Designing a minibinder against a Caudoviricetes integration host factor

The binder covered a mainly helical surface of integration host factor from Caudoviricetes. This surface ran from an aromatic loop, along a helix bearing both charged and nonpolar side chains, to a hydrophobic patch beside a strand.

Target sequence: MATINRRDIARKISQDTGFYLQDIEYILEKEEEAIEQFIQDEHEKIKIGKLLQIEVFTRPTKKAWDGIRKEYYELEPRLGIKAKLLKKARNIIEDKNKDT

Starting binder, 84 residues: YTREYPLKMFALNINLIFDLAGAADDDDDDKKAKKVKEKILKEGEKAFDEAVKKNGGTISWKQAIKIMDKYINKAMKDLKALNQ

The two are predicted to dock like this:
């Protein structure tokens, strides 16, 4: 079992480009910080290459019963977040399945 | 570091950040983000050039990071403004 982490990705990039490993790790750290800030700023779509995107959306409200006041009240809107695989990532797996 | 290395890293960083925000060439909002990116790249290159010249042809990693952080923060601020 092998999990690819940020250091593994940075090592691959460093090998492919000749940039120092620590400098690539800096860039990847800034990428993570930027994604965090984009989520905090409620950007609807954050694209990570052509492989995946993070989406921030507003959930619909619904009514809830207040048993003490005997009335319905409107719940506050709530943010949601999800990740979506993009076509390039899906095609990689589809192509491998065709070769099986 | 000489001029070329930190400028390549700066360009990589800024391009990555704008790519995350979807700065593609497919509508007017994307064109605005692309122009903001170009301005930040130009201003950051000028800041690197000035720092390298002032230091006699090189800069330290600490100096390069300080410049990169400044323009990364500016890019995030400008992208937030475009999203509103």
């Amino acid at each position: 079992m092998a999990t690819i982490n940020r250091r593994d990705i940075a090592r691959k990039i460093s090998q492919d480009t000749g940039f120092y490993l620590q400098d690539i790790e800096y860039i990847l750290e800034k990428e993570e910080e930027a994604i965090e800030q984009f989520i905090q700023d409620e950007h609807e779509k954050i694209k990570i290459g052509k492989l995946l995107q993070i989406e921030v959306f507003t959930r619909p409200t619904k009514k809830a019963w207040d048993g003490i006041r005997k009335e319905y009240y409107e719940l506050e809107p709530r943010l949601g977040i999800k990740a979506k695989l993009l076509k390039k990532a899906r095609n990689i797996i589809e192509d491998k399945n065709k070769d099986t | 570091y000489t001029r070329e290395y930190p400028l390549k890293m700066f360009a990589l960083n800024i391009n990555l950040i704008f790519d995350l925000a979807g700065a593609a060439d497919d509508d007017d909002d994307d064109k605005k983000a692309k122009k903001v990116k170009e301005k930040i790249l130009k201003e950051g290159e000028k800041a690197f050039d000035e720092a390298v010249k002032k230091n006699g042809g090189t800069i330290s990693w600490k100096q390069a990071i300080k410049i990169m952080d400044k323009y990364i923060n500016k890019a995030m601020k400008d992208l937030k403004a475009l999203n509103q």

The binder met the target chiefly through its first and third helices. Every gain, loss or lack of change described here was a computational estimate, as was every structure, and none was measured.

Trial 1 made the replacement Ala21Val in the binder's first helix, which was predicted to be beneficial. Alanine had only grazed the target's Phe38, whereas valine rested against both Phe38 and His43. Binder Ile17 also reached target Ala34, although Leu12 and Leu16 lost their contacts with target Phe19 and Glu31. The larger nonpolar side chain probably filled space at the edge of the hydrophobic patch. Val21 was carried forward.

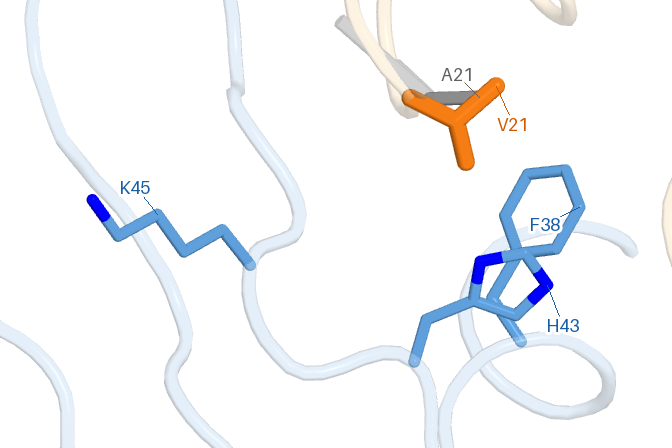
Ala21Val beside target Phe38, His43 and Lys45, with the old side chain in gray, the new one in orange and target residues in blue. Each close-up shows one of several predicted models, with close polar atoms joined by dashes; the discussion ignores those that don't recur across predictions.

In trial 2, Trp61Arg in the third helix was predicted to be beneficial. Tryptophan had lain against target Asp23 and Tyr26 and hydrogen-bonded to Asp23. Arginine formed a salt bridge with Asp23, leaned on target Gln22 and hydrogen-bonded to its backbone. A flexible polar side chain appeared to suit this polar spot better than a bulky ring. Arg61 joined Val21 in the best design so far.

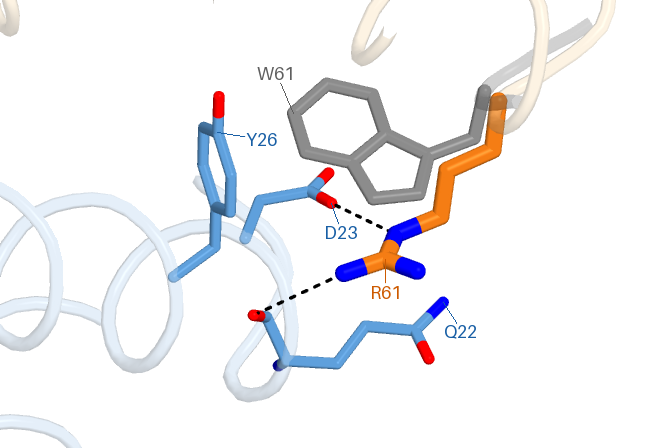
Trp61Arg with target Gln22, Asp23 and Tyr26.

Trial 3 combined Met9Glu, Leu20Val, Val21Gly and Met76Ser, and the set was predicted to be strongly deleterious. The variant could not be placed reliably on the target, so its contacts were unknown. Previously, Met9 had touched target Asp23, Tyr26 and Ile27, while Leu20, Val21 and Met76 had surrounded target Phe38. Removing so much nonpolar surface plausibly undid the interface, though no single replacement could be blamed. None was kept.

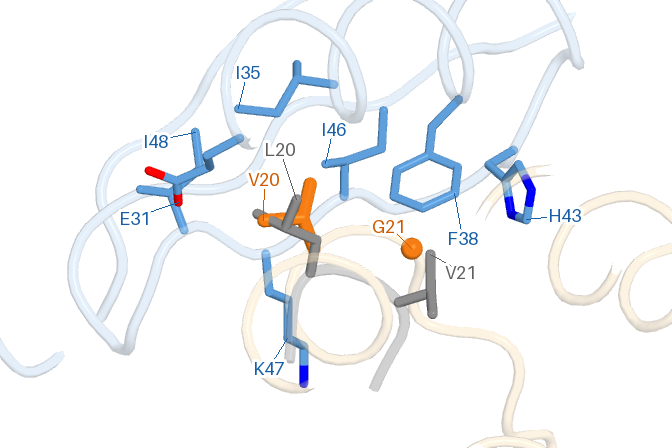
Leu20Val and Val21Gly, laid onto the earlier design's pose, near target Ile35, Phe38, His43 and Ile46.

Ile65His, in the third helix, was predicted to be neutral in trial 4. Histidine preserved isoleucine's contact with target Tyr26 and added a hydrogen bond to Asp23 and a backbone hydrogen bond with Tyr26. Meanwhile, binder Met9 left Tyr26, and Arg61 shifted its hydrogen bond from the backbone of target Gln22 to the side chain. Gains and losses may have cancelled, and Ile65 stayed.

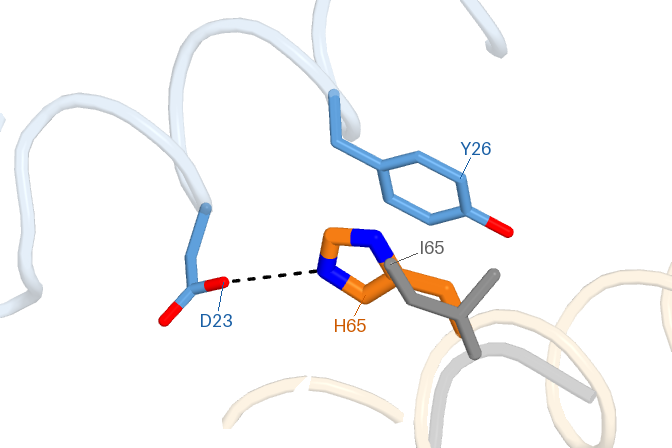
Ile65His next to target Asp23 and Tyr26.

Trial 5 tested Leu12Glu in the first helix, with a neutral predicted effect. Leucine had touched target Phe19 and Ile27, while glutamate made no lasting contact with the target. Those nonpolar contacts therefore seemed to contribute little, a reminder that a residue can sit at an interface without carrying it. The replacement was not adopted.

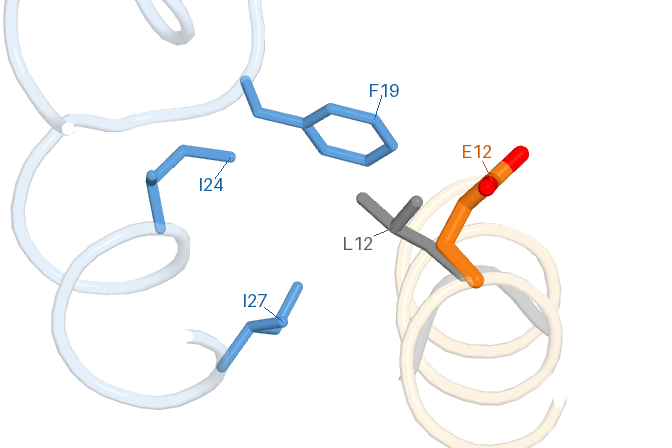
Leu12Glu with target Phe19, Ile24 and Ile27.

For Arg61Gln, in trial 6, the prediction was neutral. Glutamine gave up arginine's salt bridge but hydrogen-bonded to target Gln22 and Asp23, and binder Met9 lost its contact with target Tyr26. This suggested that position 61 did not need a positive charge, provided it had a flexible polar side chain. Arg61 remained.

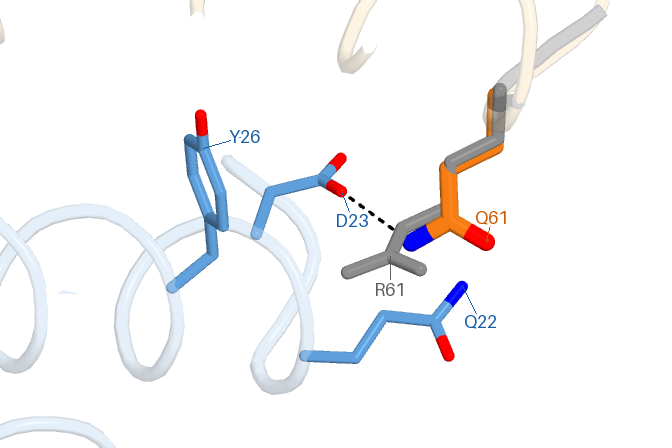
Arg61Gln near target Gln22, Asp23 and Tyr26.

Trial 7 introduced Tyr1Phe, Leu12Ala, Leu20Val and Lys80Tyr, together predicted to be strongly deleterious. No dependable model of the complex emerged. Tyr1 had touched target Tyr20 and hydrogen-bonded to Asp23, and Lys80 had lain against target Asp41. Leu20 had nestled among target Ile35, Phe38, Ile46 and Ile48, a patch that the shorter valine might fill poorly, but its effect could not be separated from the others. The best design so far was unchanged.

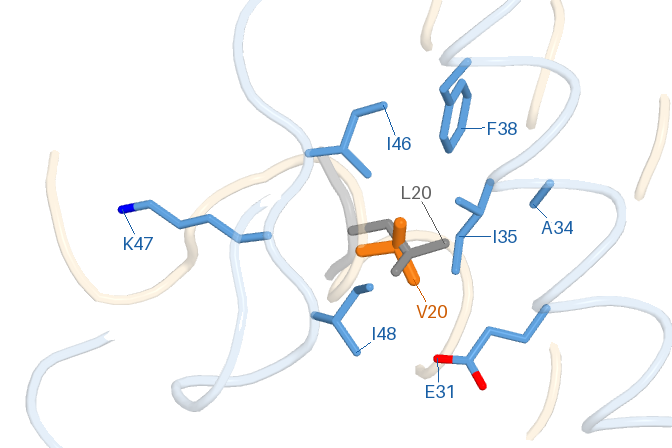
Leu20Val among target Ile35, Phe38, Ile46 and Ile48.

In trial 8, the single replacement Leu20Trp in the first helix was predicted to be strongly deleterious. Tryptophan retained leucine's nonpolar partners and its backbone-to-backbone hydrogen bond with target Lys47, and it also touched and hydrogen-bonded to target Glu31. The contacts alone did not explain the result. One possibility was that the large, rigid ring fitted awkwardly between the target's helix and strand. Leu20 was retained.

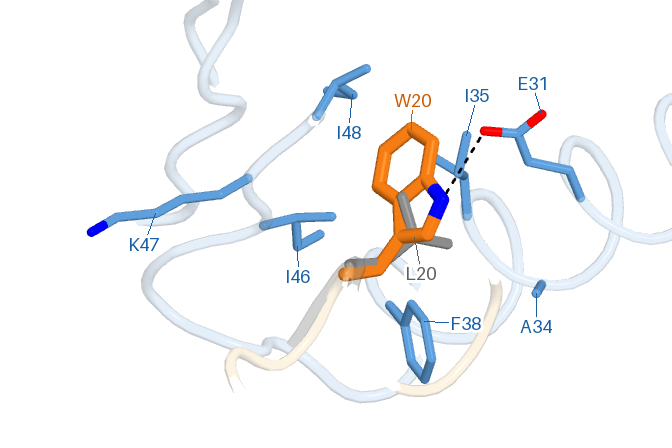
Leu20Trp with target Glu31, Ile35, Phe38, Ile46 and Lys47.

Trial 9 made the replacement Ile65Gln, which was predicted to be neutral. Like isoleucine, glutamine lay against target Tyr26, and it added a backbone hydrogen bond with that residue. Binder Met9 lost Tyr26, and Arg61 exchanged the backbone of target Gln22 for its side chain as a hydrogen-bond partner. Position 65 apparently accepted a polar residue that still covered the tyrosine. Glutamine was not kept.

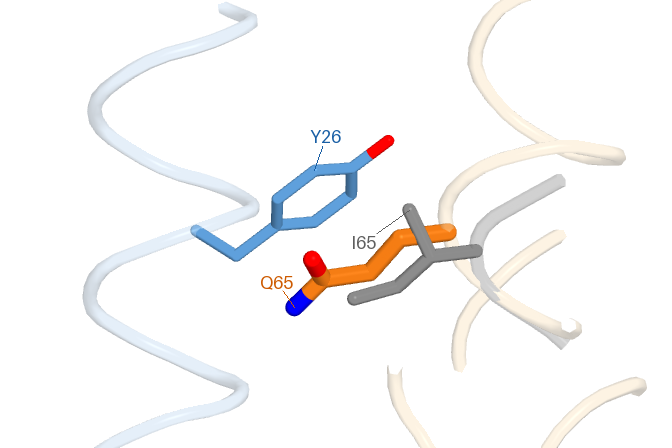
Ile65Gln beside target Tyr26.

Leu12Asn followed in trial 10 and was predicted to be neutral. Where leucine had met target Phe19 and Ile27, the small polar asparagine only brushed Phe19. Together with the glutamate variant, this implied that the design depended little on a hydrophobic side chain here. Leu12 stayed in place.

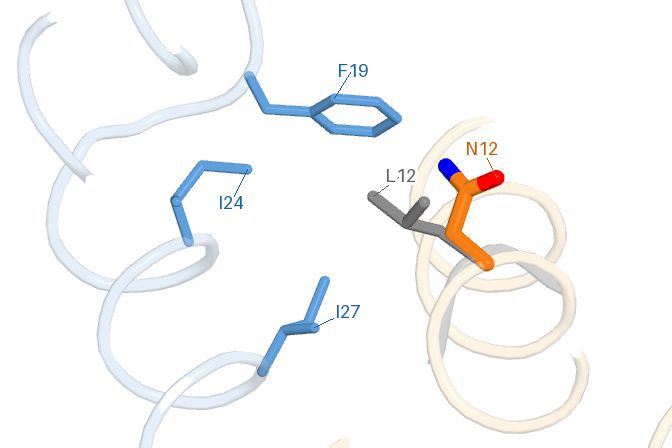
Leu12Asn near target Phe19, Ile24 and Ile27.

In trial 11, Leu79Ile in the third helix had a neutral predicted outcome. Both side chains rested on target Phe38. They have the same size and differ in branching, which seemed to matter little on this side of the aromatic ring. The design kept Leu79.

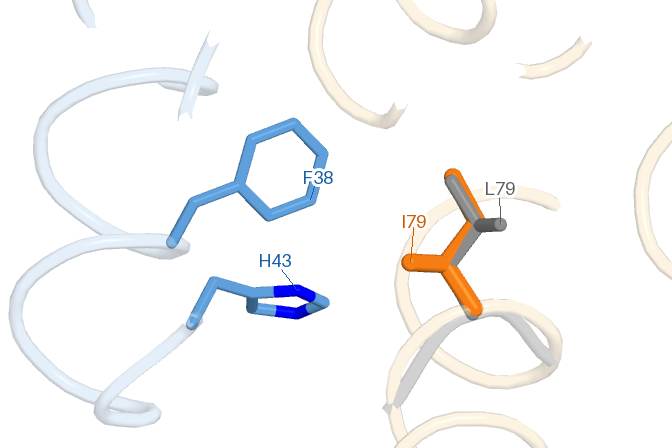
Leu79Ile with target Phe38 and His43.

Trial 12 brought together Lys8Leu, Met9His, Arg61Gln and Asn83Ser, a combination predicted to be highly deleterious. Its position on the target was too uncertain for contacts to be read. Lys8 had touched target Phe19, Met9 had lain along the target helix, and Asn83 had met target His43 and the backbone of Asp41. Since Arg61Gln alone had been neutral, the cause probably lay in the other replacements or in their combination. All were discarded.

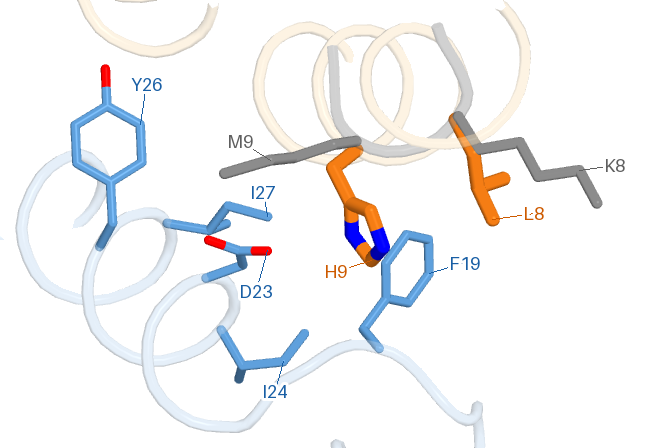
Met9His and Lys8Leu, laid onto the earlier design's pose, with target Phe19, Asp23, Tyr26 and Ile27.

The replacement in trial 13, Ile65Met, was predicted to be neutral. Methionine took over isoleucine's contact with target Tyr26, while binder Met9 lost its own. Isoleucine, histidine, glutamine and methionine had all reached this tyrosine and fared similarly, so the site seemed tolerant of varied chemistry. Ile65 was left as it was.

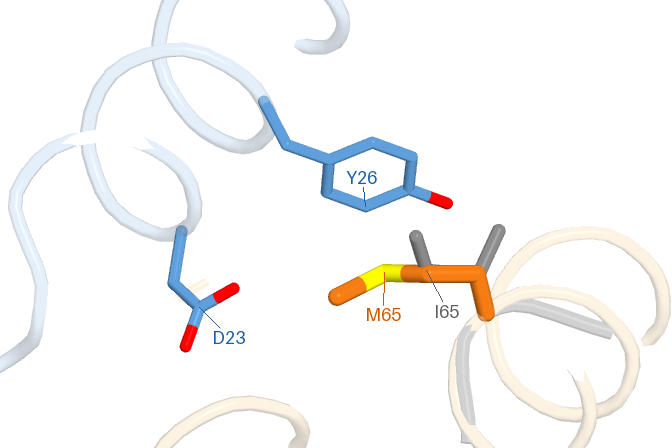
Ile65Met beside target Asp23 and Tyr26.

Trial 14 changed the first helix with Tyr5Val, Met9Leu, Asn13Glu and Leu20Val, and this was predicted to be strongly deleterious. Tyr5 had touched target Phe19, Tyr20 and Asp23, with hydrogen bonds to Asp23 and the Tyr20 backbone, but valine kept only the Phe19 contact. Leu9 touched target Phe19 in place of Tyr26. Glu13 still met target Ile27 but brought a negative charge close to Glu31, and Val20 no longer reached target Ile35 or Ile48. Lost hydrogen bonds, charge repulsion and looser packing could each have contributed. The set was dropped.

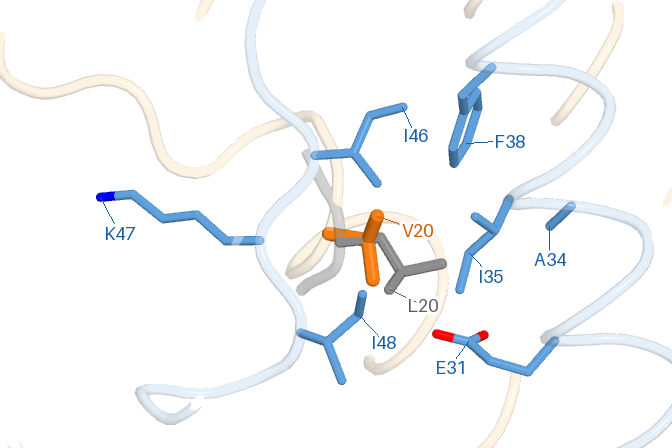
Leu20Val with target Glu31, Ile35, Phe38, Ile46 and Ile48.

In trial 15, Asp69Glu in the third helix was predicted to be neutral. Both acids hydrogen-bonded to target Tyr26 and formed a salt bridge with Lys30. The longer glutamate also lay against Lys30, while binder Met68 lost contact with Tyr26. The carboxylate seemed to serve equally well at either length, and Asp69 remained.

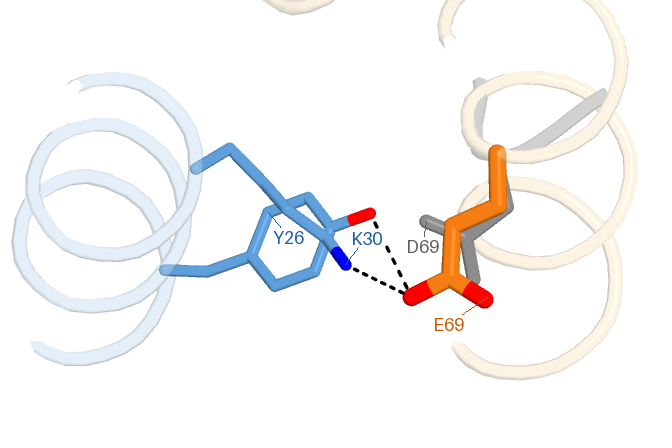
Asp69Glu next to target Tyr26 and Lys30.

Tyr5Asn, Met9Arg, Asp69Gln and Lys80Arg made up trial 16 and were jointly predicted to be severely deleterious. The variant had no trustworthy placement on the target. It lacked the ring that had met target Phe19 and Tyr20 and the negative charge that had paired with target Lys30, and it carried a charge where methionine had touched target Ile27. Any of these might have mattered, and nothing was carried forward.

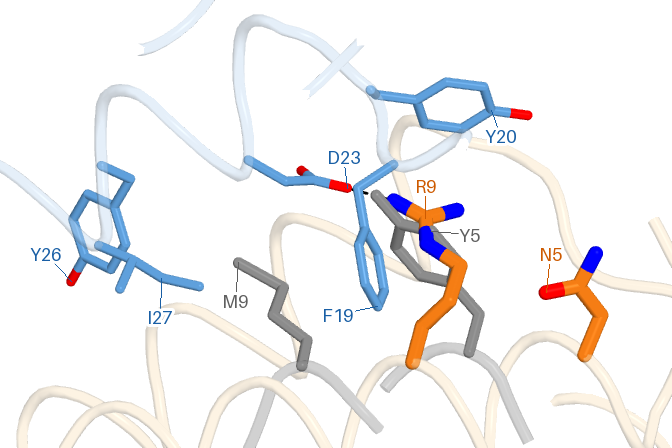
Met9Arg and Tyr5Asn near target Phe19, Tyr20, Asp23, Tyr26 and Ile27.

Trial 17 tested Tyr5Ile, Lys8Arg, Leu20Phe and Asp69Leu, and the predicted effect was strongly deleterious. The bound arrangement was uncertain, leaving only the old contacts as a guide. Isoleucine could not reproduce the side-chain hydrogen bonding of Tyr5, nor could leucine form the salt bridge from Asp69 to target Lys30. Phenylalanine might also have fitted position 20 poorly, as suspected for tryptophan, but it was not tested alone. The best design so far stood.

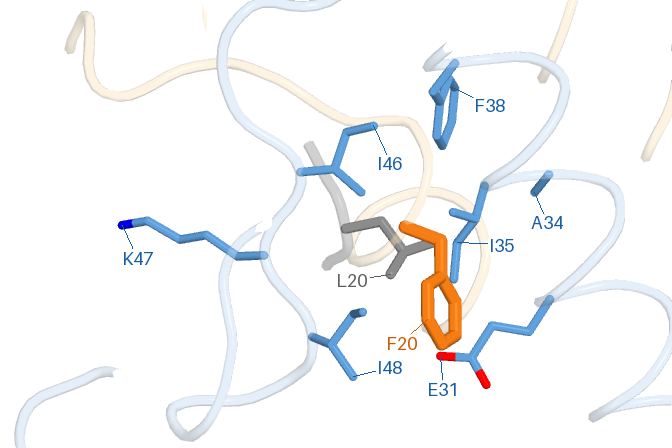
Leu20Phe, laid onto the earlier design's pose, among target Ile35, Phe38, Ile46 and Ile48.

Trial 18 combined Asn13Ile, Leu16Ile, Leu20Met and Ile65His, and the set was predicted to be beneficial. Ile13 kept asparagine's contact with target Ile27 and extended to Lys30, while Ile16 touched target Glu31 as leucine had. Met20 retained target Ile35, Phe38 and Ile46 and the backbone hydrogen bond with Lys47, giving up Ile48 but settling against Glu31 and Lys47. His65 stayed on target Tyr26 and added hydrogen bonds as in trial 4. Elsewhere, binder Met9 moved from target Tyr26 to Phe19, Asp69 gained a backbone hydrogen bond with Tyr26, and Arg61 bonded to the side chain of target Gln22 instead of its backbone.

Flexible methionine may have adapted to the patch in a way that short or rigid side chains could not, and isoleucine at position 13 may have suited the nonpolar parts of target Ile27 and Lys30. However, Ile65His alone had been neutral and the others were not isolated, so the credit belonged to the group. All four were kept.

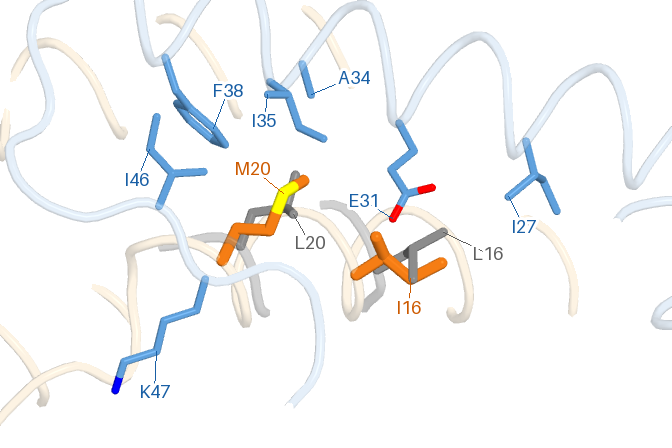
Leu20Met and Leu16Ile with target Ile27, Glu31, Ile35, Phe38, Ile46 and Lys47.

The best design overall thus carried Asn13Ile, Leu16Ile, Leu20Met, Ala21Val, Trp61Arg and Ile65His. It was predicted to be far better than the starting binder, and its interface was modelled with confidence.

Final sequence: YTREYPLKMFALIINIIFDMVGAADDDDDDKKAKKVKEKILKEGEKAFDEAVKKNGGTISRKQAHKIMDKYINKAMKDLKALNQ

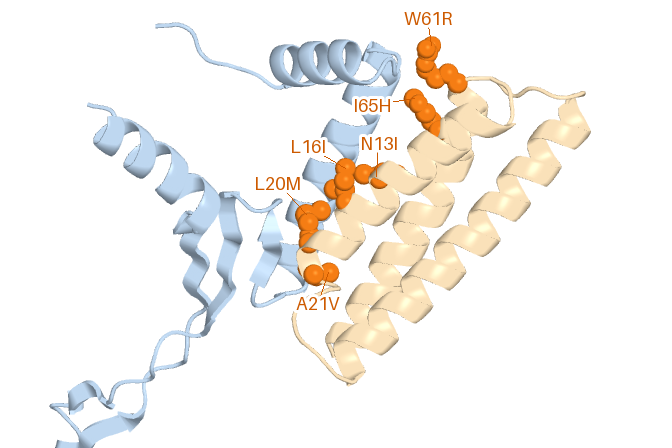
The whole final complex, with the target in pale blue, the binder in pale orange and the side chains that differ from the start as orange spheres.

The predictions favored a binder that covered the hydrophobic patch around target Ile35, Phe38 and Ile46 with well-fitted nonpolar side chains. That meant leucine or methionine at binder position 20, with its backbone bonded to target Lys47, and valine rather than alanine at 21, supported by Ile17, Met76 and leucine or isoleucine at 79. Near target Gln22 and Asp23, they favored arginine or glutamine at 61, and either acid served at 69, opposite target Tyr26 and Lys30. Binder Tyr5, Met9 and Ile13 also belonged to the favored interface, although the evidence for them came only from combined replacements. Positions 12 and 65 tolerated every residue tried there singly.

The predictions argued most directly against tryptophan at position 20. They also disfavored combinations that shortened the side chains over the hydrophobic patch, removed Tyr5 or the acid at 69, made position 9 polar or charged, or placed an acid beside target Glu31.